The target is the NUDIX-family ADP-ribose pyrophosphatase YjhB from Acidaminobacter.

Target sequence: MKYVTSAGGVVFHGRRVLILKKMNGDWVLPKGKVEPKESPEHAAAREVSEETGVTAQVLRYLDETGYRFRNIWSQQELIIKRVHWYAMIAVTTEIVPLEEEGFIDGRFVDVNEIENFLRYSDEREMVRKGKAVLGLDDSTIDNASIK

Starting minibinder sequence: QELSPKTKKVYKLIQDNFVESGNHELESLKLLIRNVAKHVGYDAFEEKLKNYGVTEKVLKLFKAFKKDPSEENVEAFAEEFKKFLEENYVDRHQ

In silico complex, binder last:
């Protein structure tokens, strides 16, 4: 049994959210492993920058997601993965997907269209939480004024 | 030798995209197979399949795909490789 801690971001540019396309065609949120002596908040910002080329500012912790799988190399090692998610604001918008890590495309997608793109329900829930935190649901308060 | 940076990237790509993702759809696997072959090359991919301990049938179908990367050949390989990979456990909705 092995525990892996990752961190990722729901990265907003206005009403749009940054997503990555993997080599298998799935759309996902940017995330990656937390390094030794690194905070999950720092890892989220670093991984967003590394995987997408987008610089983003962390606003707020959203939640933790998790799942389990067996590593095919060992056949017996159960991997328990936990992901800390942050709501973030894009500072830059040019996307350069990290091809060597298997990201073949990247895109900002309107928050109301995102559920047609993201493969996994846990990541779709993180987008819903980020949307609420930024007041993009039913609020008349314009979150664009925060910048 | 199995821990070279290139070897680790091939394993990580398969783990992240098929094994860990919970996406077991044949079309996603076919796309992954083509993209992995493009990224690491057919010969390196074949070496990783041998290191996984796949069956001789899987290796034969990969060699046919390597020689002629037609849709028919990638699908035949993908179907047999999928059976090997589906022995993994994935629980992502929890």
């Amino acid at each position: 049994m092995k525990y892996v801690t990752s961190a990722g971001g729901v990265v907003f540019h206005g009403r749009r959210v940054l997503i990555l396309k993997k080599m298998n065609g799935d759309w996902v949120l940017p995330k990656g492993k937390v390094e030794p002596k690194e905070s999950p908040e720092h890892a989220a910002a670093r991984e967003v920058s590394e995987e997408t080329g987008v610089t983003a500012q962390v606003l707020r912790y959203l939640d933790e997601t998790g799942y389990r799988f067996r590593n095919i190399w060992s056949q017996q090692e159960l991997i328990i993965k936990r992901v800390h998610w942050y709501a973030m604001i894009a500072v830059t918008t040019e996307i350069v997907p990290l091809e060597e890590e298997g990201f073949i495309d990247g895109r900002f997608v309107d928050v109301n269209e995102i559920e047609n793109f993201l493969r996994y329900s846990d990541e779709r829930e993180m987008v819903r939480k980020g949307k609420a935190v930024l007041g993009l649901d039913d609020s008349t308060i314009d979150n664009a004024s925060i910048k | 030798q199995e821990l070279s940076p290139k070897t680790k990237k091939v394993y990580k790509l398969i783990q992240d995209n098929f094994v860990e993702s919970g996406n077991h759809e044949l079309e996603s696997l076919k796309l992954l197979i083509r993209n992995v072959a493009k990224h690491v090359g057919y010969d390196a991919f074949e070496e990783k399949l041998k290191n996984y301990g796949v069956t001789e049938k899987v290796l034969k179908l990969f060699k046919a795909f390597k020689k002629d990367p037609s849709e028919e050949n990638v699908e035949a390989f993908a179907e047999e490789f999928k059976k090997f990979l589906e022995e993994n456990y994935v629980d992502r909705h929890q």

All structures and binding changes described here are computational predictions, not experimental observations.

## Mutant 1: positions 12 and 31

Changing the binder's Lys12 to Ala and Leu31 to Gln is predicted to weaken binding greatly relative to the starting design, our first baseline. Lys12, in helix 1, forms a salt bridge with target Glu101, while Leu31, in helix 2, rests against target Asn24. Neither replacement holds a steady contact: alanine has no charge to offer, and glutamine is more polar and flexible than leucine.

The binder's Asn23 and Glu25 also let go of target Arg119, and new contacts with target Glu100 and the Asn24 backbone evidently do not compensate. Either substitution could be responsible, and neither is kept.

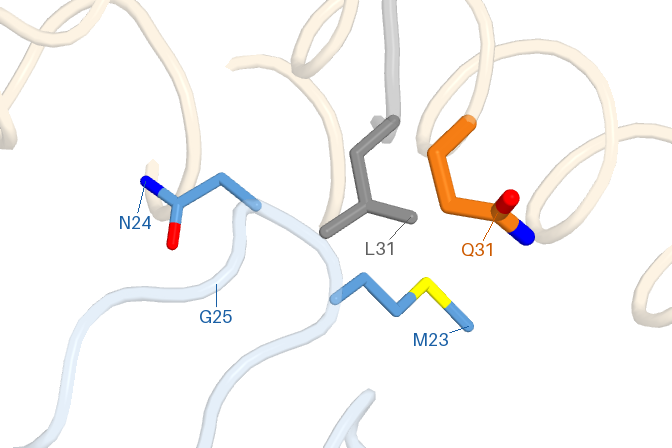
Leu31 to Gln beside target Met23, Asn24 and Gly25, with the old side chain in gray, the new one in orange and target residues in blue. Each close-up shows one of several predicted models, with close polar atoms joined by dashes; a bond that most other predictions lack is treated as absent in the text.

## Mutant 2: positions 21, 23, 31 and 92

This mutant combines Ser21 to Pro, Asn23 to Gln, Leu31 to Lys and Arg92 to Lys, and its predicted affinity is far lower. In the baseline, the backbone of binder Ser21 hydrogen-bonds to target Tyr120, and binder Asn23 bonds to target Asp26 and Arg119. Arg92, in the binder's tail, lies against target Tyr67 and Tyr120 and pairs with Asp122 and Glu123.

The mutant cannot be placed reliably on the target, so its contacts are unknown. Proline lacks an amide hydrogen and may distort the end of helix 1, but it is only one suspect. The baseline stands.

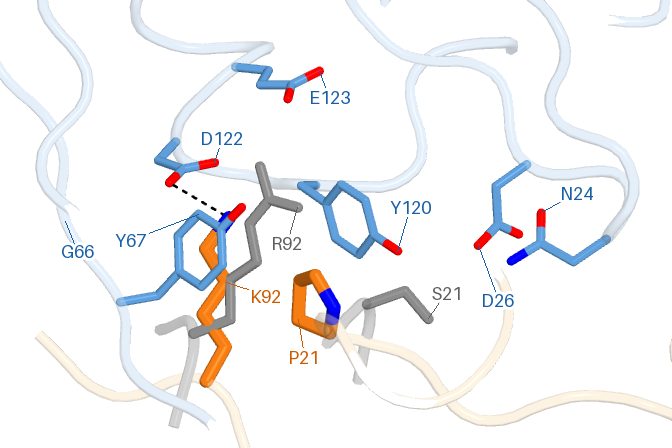
Arg92 to Lys and Ser21 to Pro, with target residues including Asp26, Tyr67, Tyr120, Asp122 and Glu123.

## Mutant 3: positions 36, 39, 52 and 88

With Val36 to Ile, His39 to Met, Tyr52 to Leu and Asn88 to Glu, predicted binding is stronger. In helix 2, Ile36 only grazes target Met23, as valine did, and Met39 takes over histidine's contact with that residue. A flexible, nonpolar methionine plausibly suits this hydrophobic partner. Leu52, in helix 3, gives up tyrosine's contacts with target Ile72 and Trp73, and Glu88, in helix 5, loses asparagine's contact with Ile72.

Meanwhile, binder Gln15 trades its contact with target Trp73 for hydrogen bonds to the backbone of target Arg70 and Ile72. Helix 1 may therefore sit better against this stretch, although no single substitution can be credited. All four enter the new baseline.

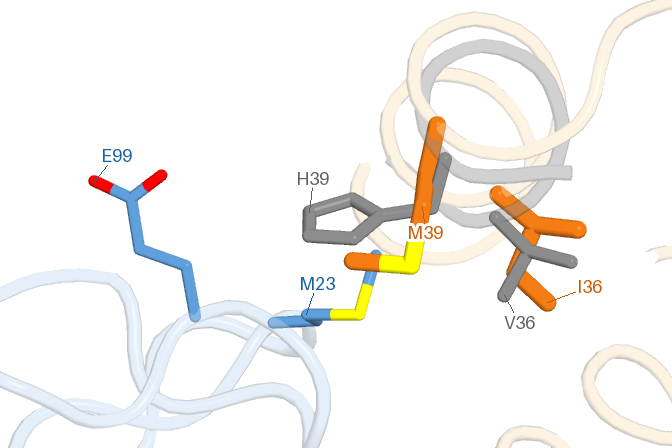
His39 to Met and Val36 to Ile near target Met23 and Glu99.

## Mutant 4: position 19

Val19 to Ile leaves predicted affinity about the same. Both side chains reach from helix 1 to target Ile72, and both are branched and hydrophobic, so the extra carbon seems to add little. A salt bridge appears between binder Arg92 and target Asp122 without any evident benefit. The baseline keeps Val19.

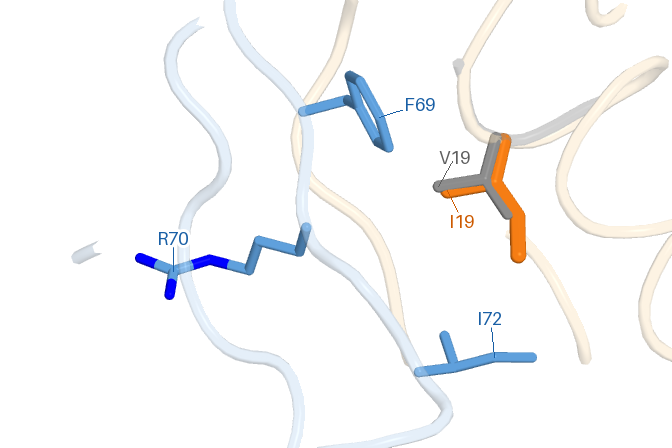
Val19 to Ile beside target Phe69, Arg70 and Ile72.

## Mutant 5: positions 15, 28, 31 and 92

Together, Gln15 to Leu, Ser28 to Thr, Leu31 to Ile and Arg92 to Gln are predicted to weaken binding sharply. Leucine has no side-chain amide, so it cannot reproduce the hydrogen bonds from Gln15 to the target backbone. It merely brushes target Phe69, Asn71 and Trp73.

The other changes look milder. Binder Thr28 and Ile31 both lie against target Asn24, and position 92 has no stable contact in either this baseline or the mutant. The lost hydrogen bonds are thus the likeliest cause, though that is an inference. Nothing is carried forward.

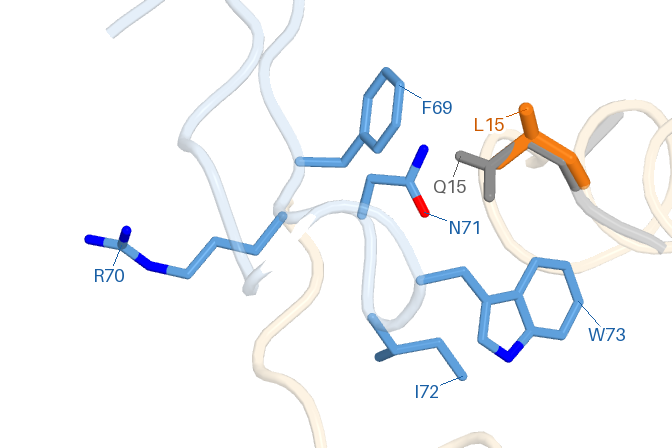
Gln15 to Leu alongside the target segment from Phe69 to Trp73.

## Mutant 6: position 92

Predicted affinity is higher when Arg92 to Glu is made alone. The arginine has no steady partner in the baseline, and the glutamate only skims target Gln76. Elsewhere, binder Ile14 gains a contact with target Trp73.

Reversing the charge may change how the tail lies and how the binder settles, but the local contacts do not explain the gain. Glu92 joins the baseline.

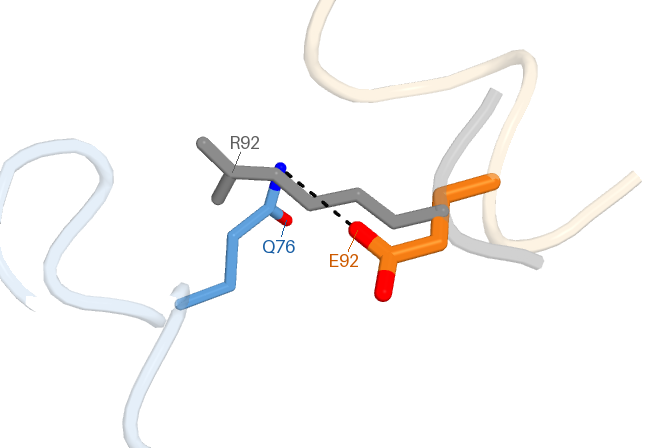
Arg92 to Glu near target Gln76, with the old binder laid onto the new pose.

## Mutant 7: positions 16, 36, 39 and 48

The substitutions are Asp16 to Ser, Ile36 to Val, Met39 to Phe and Lys48 to Met, and predicted binding is weaker. Locally, little changes. Ser16 keeps the backbone hydrogen bond to target Lys22, Val36 stays at the fringe of target Met23, and Phe39 still leans on that methionine. Neither lysine nor methionine at binder position 48 engages the target.

Farther away, binder Ser21 loses its bond to target Tyr120, and binder Ile14 and Leu52, which both reach target Trp73 in this baseline, part from it. Other contacts form, including a salt bridge from binder Lys9 to target Glu100, so the cause is unclear. The mutant is set aside.

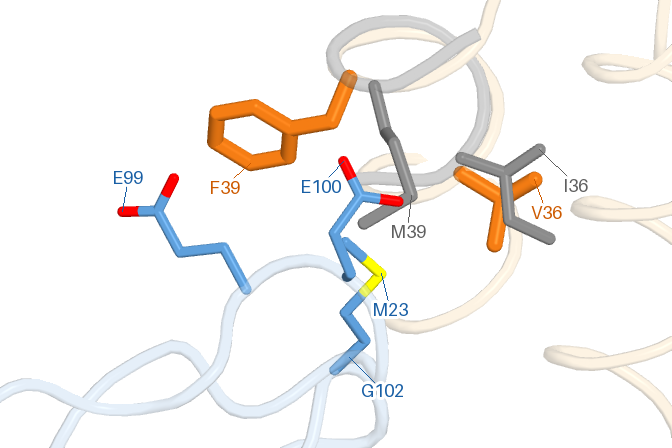
Met39 to Phe and Ile36 to Val, with target Met23, Glu99, Glu100 and Gly102.

## Mutant 8: positions 20 and 35

Pairing Glu20 to Val with Asn35 to Ser gives much lower predicted affinity. Glu20, in helix 1, does several jobs: it lies against target Tyr67 and Phe69, hydrogen-bonds to Tyr67 and forms a salt bridge with target Lys81. Valine preserves only the contact with the rings.

In helix 2, the shorter Ser35 still touches target Met23 but loses asparagine's hydrogen bond to its backbone. Both sites keep their packing while losing polar bonds, which suggests that packing alone is insufficient for at least one of them. Binder Gln15 also loses its bond to target Arg70. The baseline is unchanged.

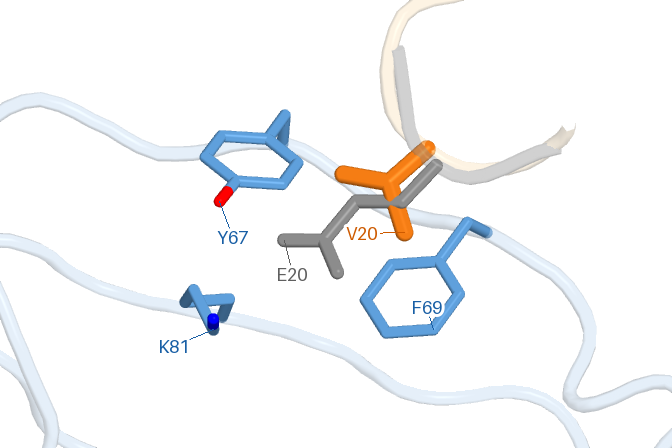
Glu20 to Val among target Tyr67, Phe69 and Lys81.

## Mutant 9: position 42

Tyr42 to Phe makes no appreciable difference to predicted binding. The substitution removes a hydroxyl group from a helix 3 position where neither residue has a lasting contact with the target, so a neutral result is unsurprising. Tyr42 stays.

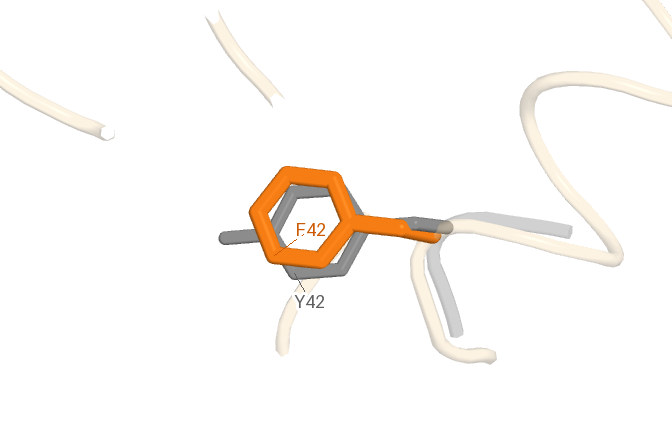
Tyr42 to Phe, with no target residue near enough to be drawn.

## Mutant 10: positions 9, 15, 20 and 32

Combining Lys9 to Glu, Gln15 to Val, Glu20 to Ala and Leu32 to Met is predicted to weaken binding severely. No trustworthy bound arrangement emerges, so we can reason only from the baseline. There, binder Lys9 hydrogen-bonds to the backbone of target Glu100, and binder Leu32 sits against target Met23 and Asn24.

Glu9 would bring a negative charge toward an acidic stretch of the target. Val15 cannot make glutamine's side-chain hydrogen bonds, and Ala20 cannot pair with target Lys81. Helix 1 probably loses several anchors at once, and none of these substitutions is retained.

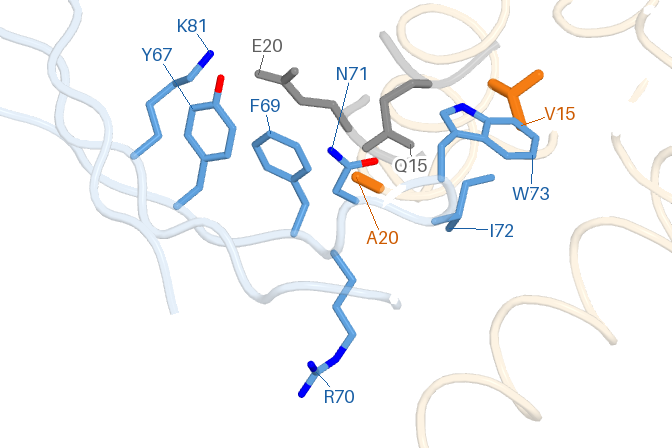
Gln15 to Val and Glu20 to Ala, with the mutant laid onto the baseline pose beside target Tyr67, Phe69 to Trp73, and Lys81.

## Mutant 11: positions 20 and 89

Predicted affinity is lower with Glu20 to Met and Tyr89 to Gln. Methionine is long but uncharged, and it holds none of glutamate's contacts with target Tyr67, Phe69 and Lys81. In helix 5, Gln89 loses the contacts that the broad tyrosine side chain makes with target Arg70 and Ile72.

The hydrogen bonds from binder Gln15 and Ser21 to the target also disappear, suggesting a wider shift along helix 1. The effects of the two substitutions cannot be separated, and both are dropped.

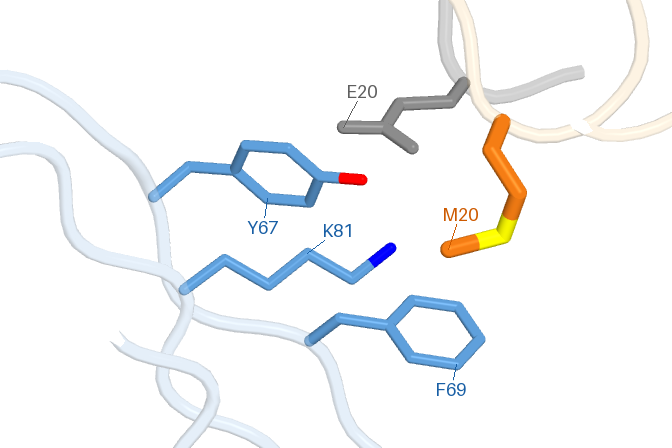
Glu20 to Met, shown with target Tyr67, Phe69 and Lys81.

## Mutant 12: positions 13 and 48

Changing Leu13 to Phe and Lys48 to Phe is predicted to strengthen binding. In helix 1, Leu13 contacts only target Met23, whereas the larger phenylalanine also reaches target Glu101 and Gly102. In helix 3, Lys48 has no stable partner, but Phe48 settles against target Ile72.

Around that same target loop, binder Tyr11 gains contact with Ile72, and Trp73 meets binder Leu3 in place of Ile14 and Leu52. The new rings probably bury more nonpolar surface, though their separate shares are unknown. Both enter the baseline.

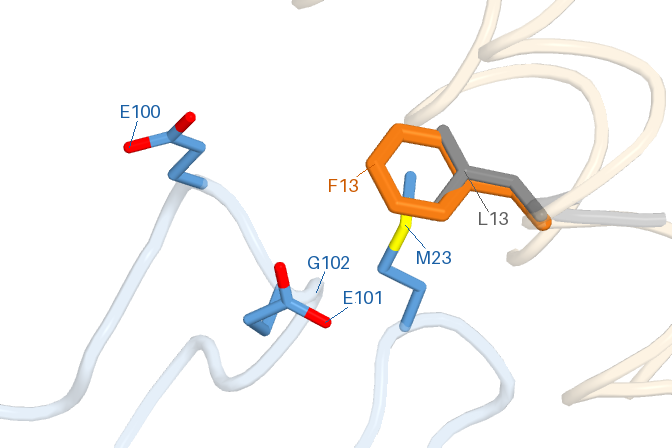
Leu13 to Phe beside target Met23, Glu100, Glu101 and Gly102.

## Mutant 13: position 15

With Gln15 to Asn, predicted binding is essentially unchanged. The shorter side chain keeps the hydrogen bond to the backbone of target Ile72, loses the one to Arg70 and rests against target Asn71.

Compare leucine and valine at this position, which both lack the amide and both appear in mutants with far lower predicted affinity. The amide may matter more than its exact reach, although those mutants carry other changes too. The baseline retains Gln15.

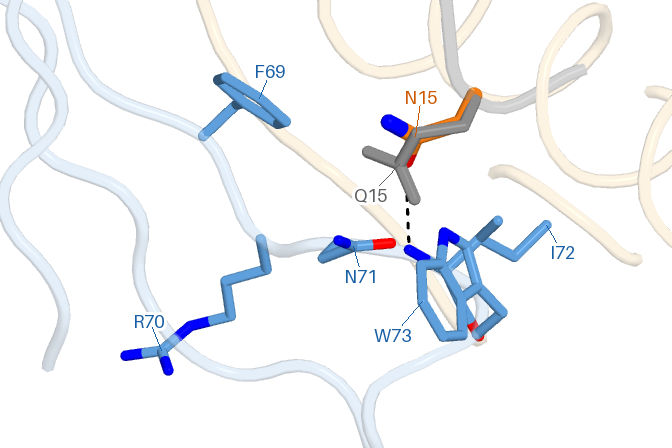
Gln15 to Asn next to target Phe69, Arg70, Asn71, Ile72 and Trp73.

## Mutant 14: positions 3, 13, 14 and 32

This mutant carries Leu3 to Met, Phe13 to Ala, Ile14 to Ser and Leu32 to Pro, and its predicted binding is far weaker. In the baseline, binder Leu3 and Ile14 meet target Trp73 and Ile72 respectively, while binder Phe13 and Leu32 both touch target Met23.

The modelled complex is too uncertain to read new contacts from. Alanine and serine would remove hydrophobic surface from both patches, and proline could disrupt helix 2, so fold and interface may both suffer. The baseline remains in place.

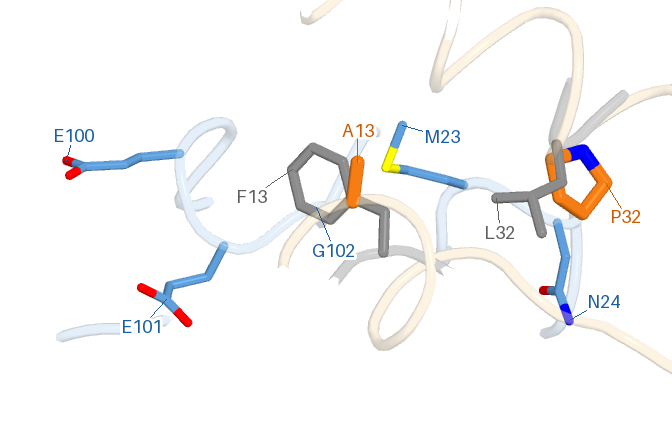
Phe13 to Ala and Leu32 to Pro, with the mutant laid onto the baseline pose near target Met23, Asn24 and Glu100 to Gly102.

## Mutant 15: position 20

On its own, Glu20 to Tyr lowers predicted affinity. Tyrosine still hydrogen-bonds to target Tyr67 and lies against Tyr67 and Phe69, but it cannot form the salt bridge with target Lys81. New contacts from binder Gln15 and His93 apparently do not make up the difference, and binder Leu31 slips off target Asn24.

Valine, alanine, methionine and tyrosine all remove the negative charge at position 20, and all occur in mutants with weaker predicted binding. This single substitution is the clearest evidence that the charge matters, although tyrosine's bulk may contribute. Glu20 is kept.

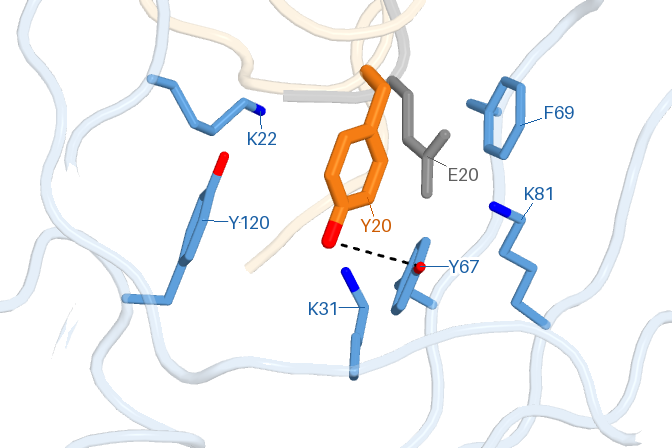
Glu20 to Tyr, with target residues including Tyr67, Phe69, Lys81 and Tyr120.

## What this target wants from a binder

The best design is mutant 12, whose predicted binding is far stronger than that of the starting design and whose interface is modelled with confidence. It carries Leu13 to Phe, Val36 to Ile, His39 to Met, Lys48 to Phe, Tyr52 to Leu, Asn88 to Glu and Arg92 to Glu.

Final sequence: QELSPKTKKVYKFIQDNFVESGNHELESLKLLIRNIAKMVGYDAFEEFLKNLGVTEKVLKLFKAFKKDPSEENVEAFAEEFKKFLEEEYVDEHQ

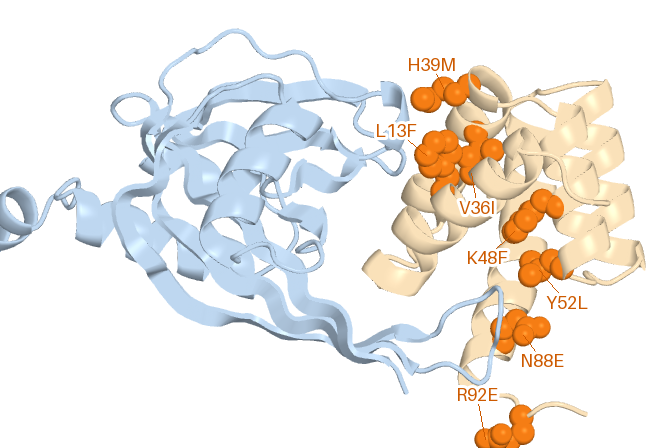
The whole final complex, with the target in pale blue, the binder in pale orange and side chains that differ from the start as orange spheres.

The predictions favor hydrophobic side chains over two patches of the target. Around target Met23, the binder supplies Phe13, Leu32 and Met39, with Leu31 against neighboring target Asn24. At target Ile72 and Trp73, it supplies Leu3, Tyr11, Ile14, Val19 and Phe48. The aromatic rings at positions 13 and 48 are supported as a pair, and isoleucine does about as well as valine at position 19.

They also favor well-placed polar anchors, mostly on helix 1. The best supported is the acidic Glu20, facing target Lys81 and Tyr67. An amide at binder position 15, either glutamine or asparagine, bonds to the target backbone at Ile72. Binder Lys12 pairs with target Glu101, binder Asn23 bonds to target Asp26, and binder Asn35 bonds to the backbone of target Met23, though none is tested alone. In the binder's tail, glutamate is favored over arginine at position 92, for reasons the contacts leave open.

The predictions argue against a neutral residue at position 20. Less directly, because these changes come in combinations, they also argue against a nonpolar residue at position 15, small or polar replacements at positions 13, 14 and 31, and proline in the helices that face the target.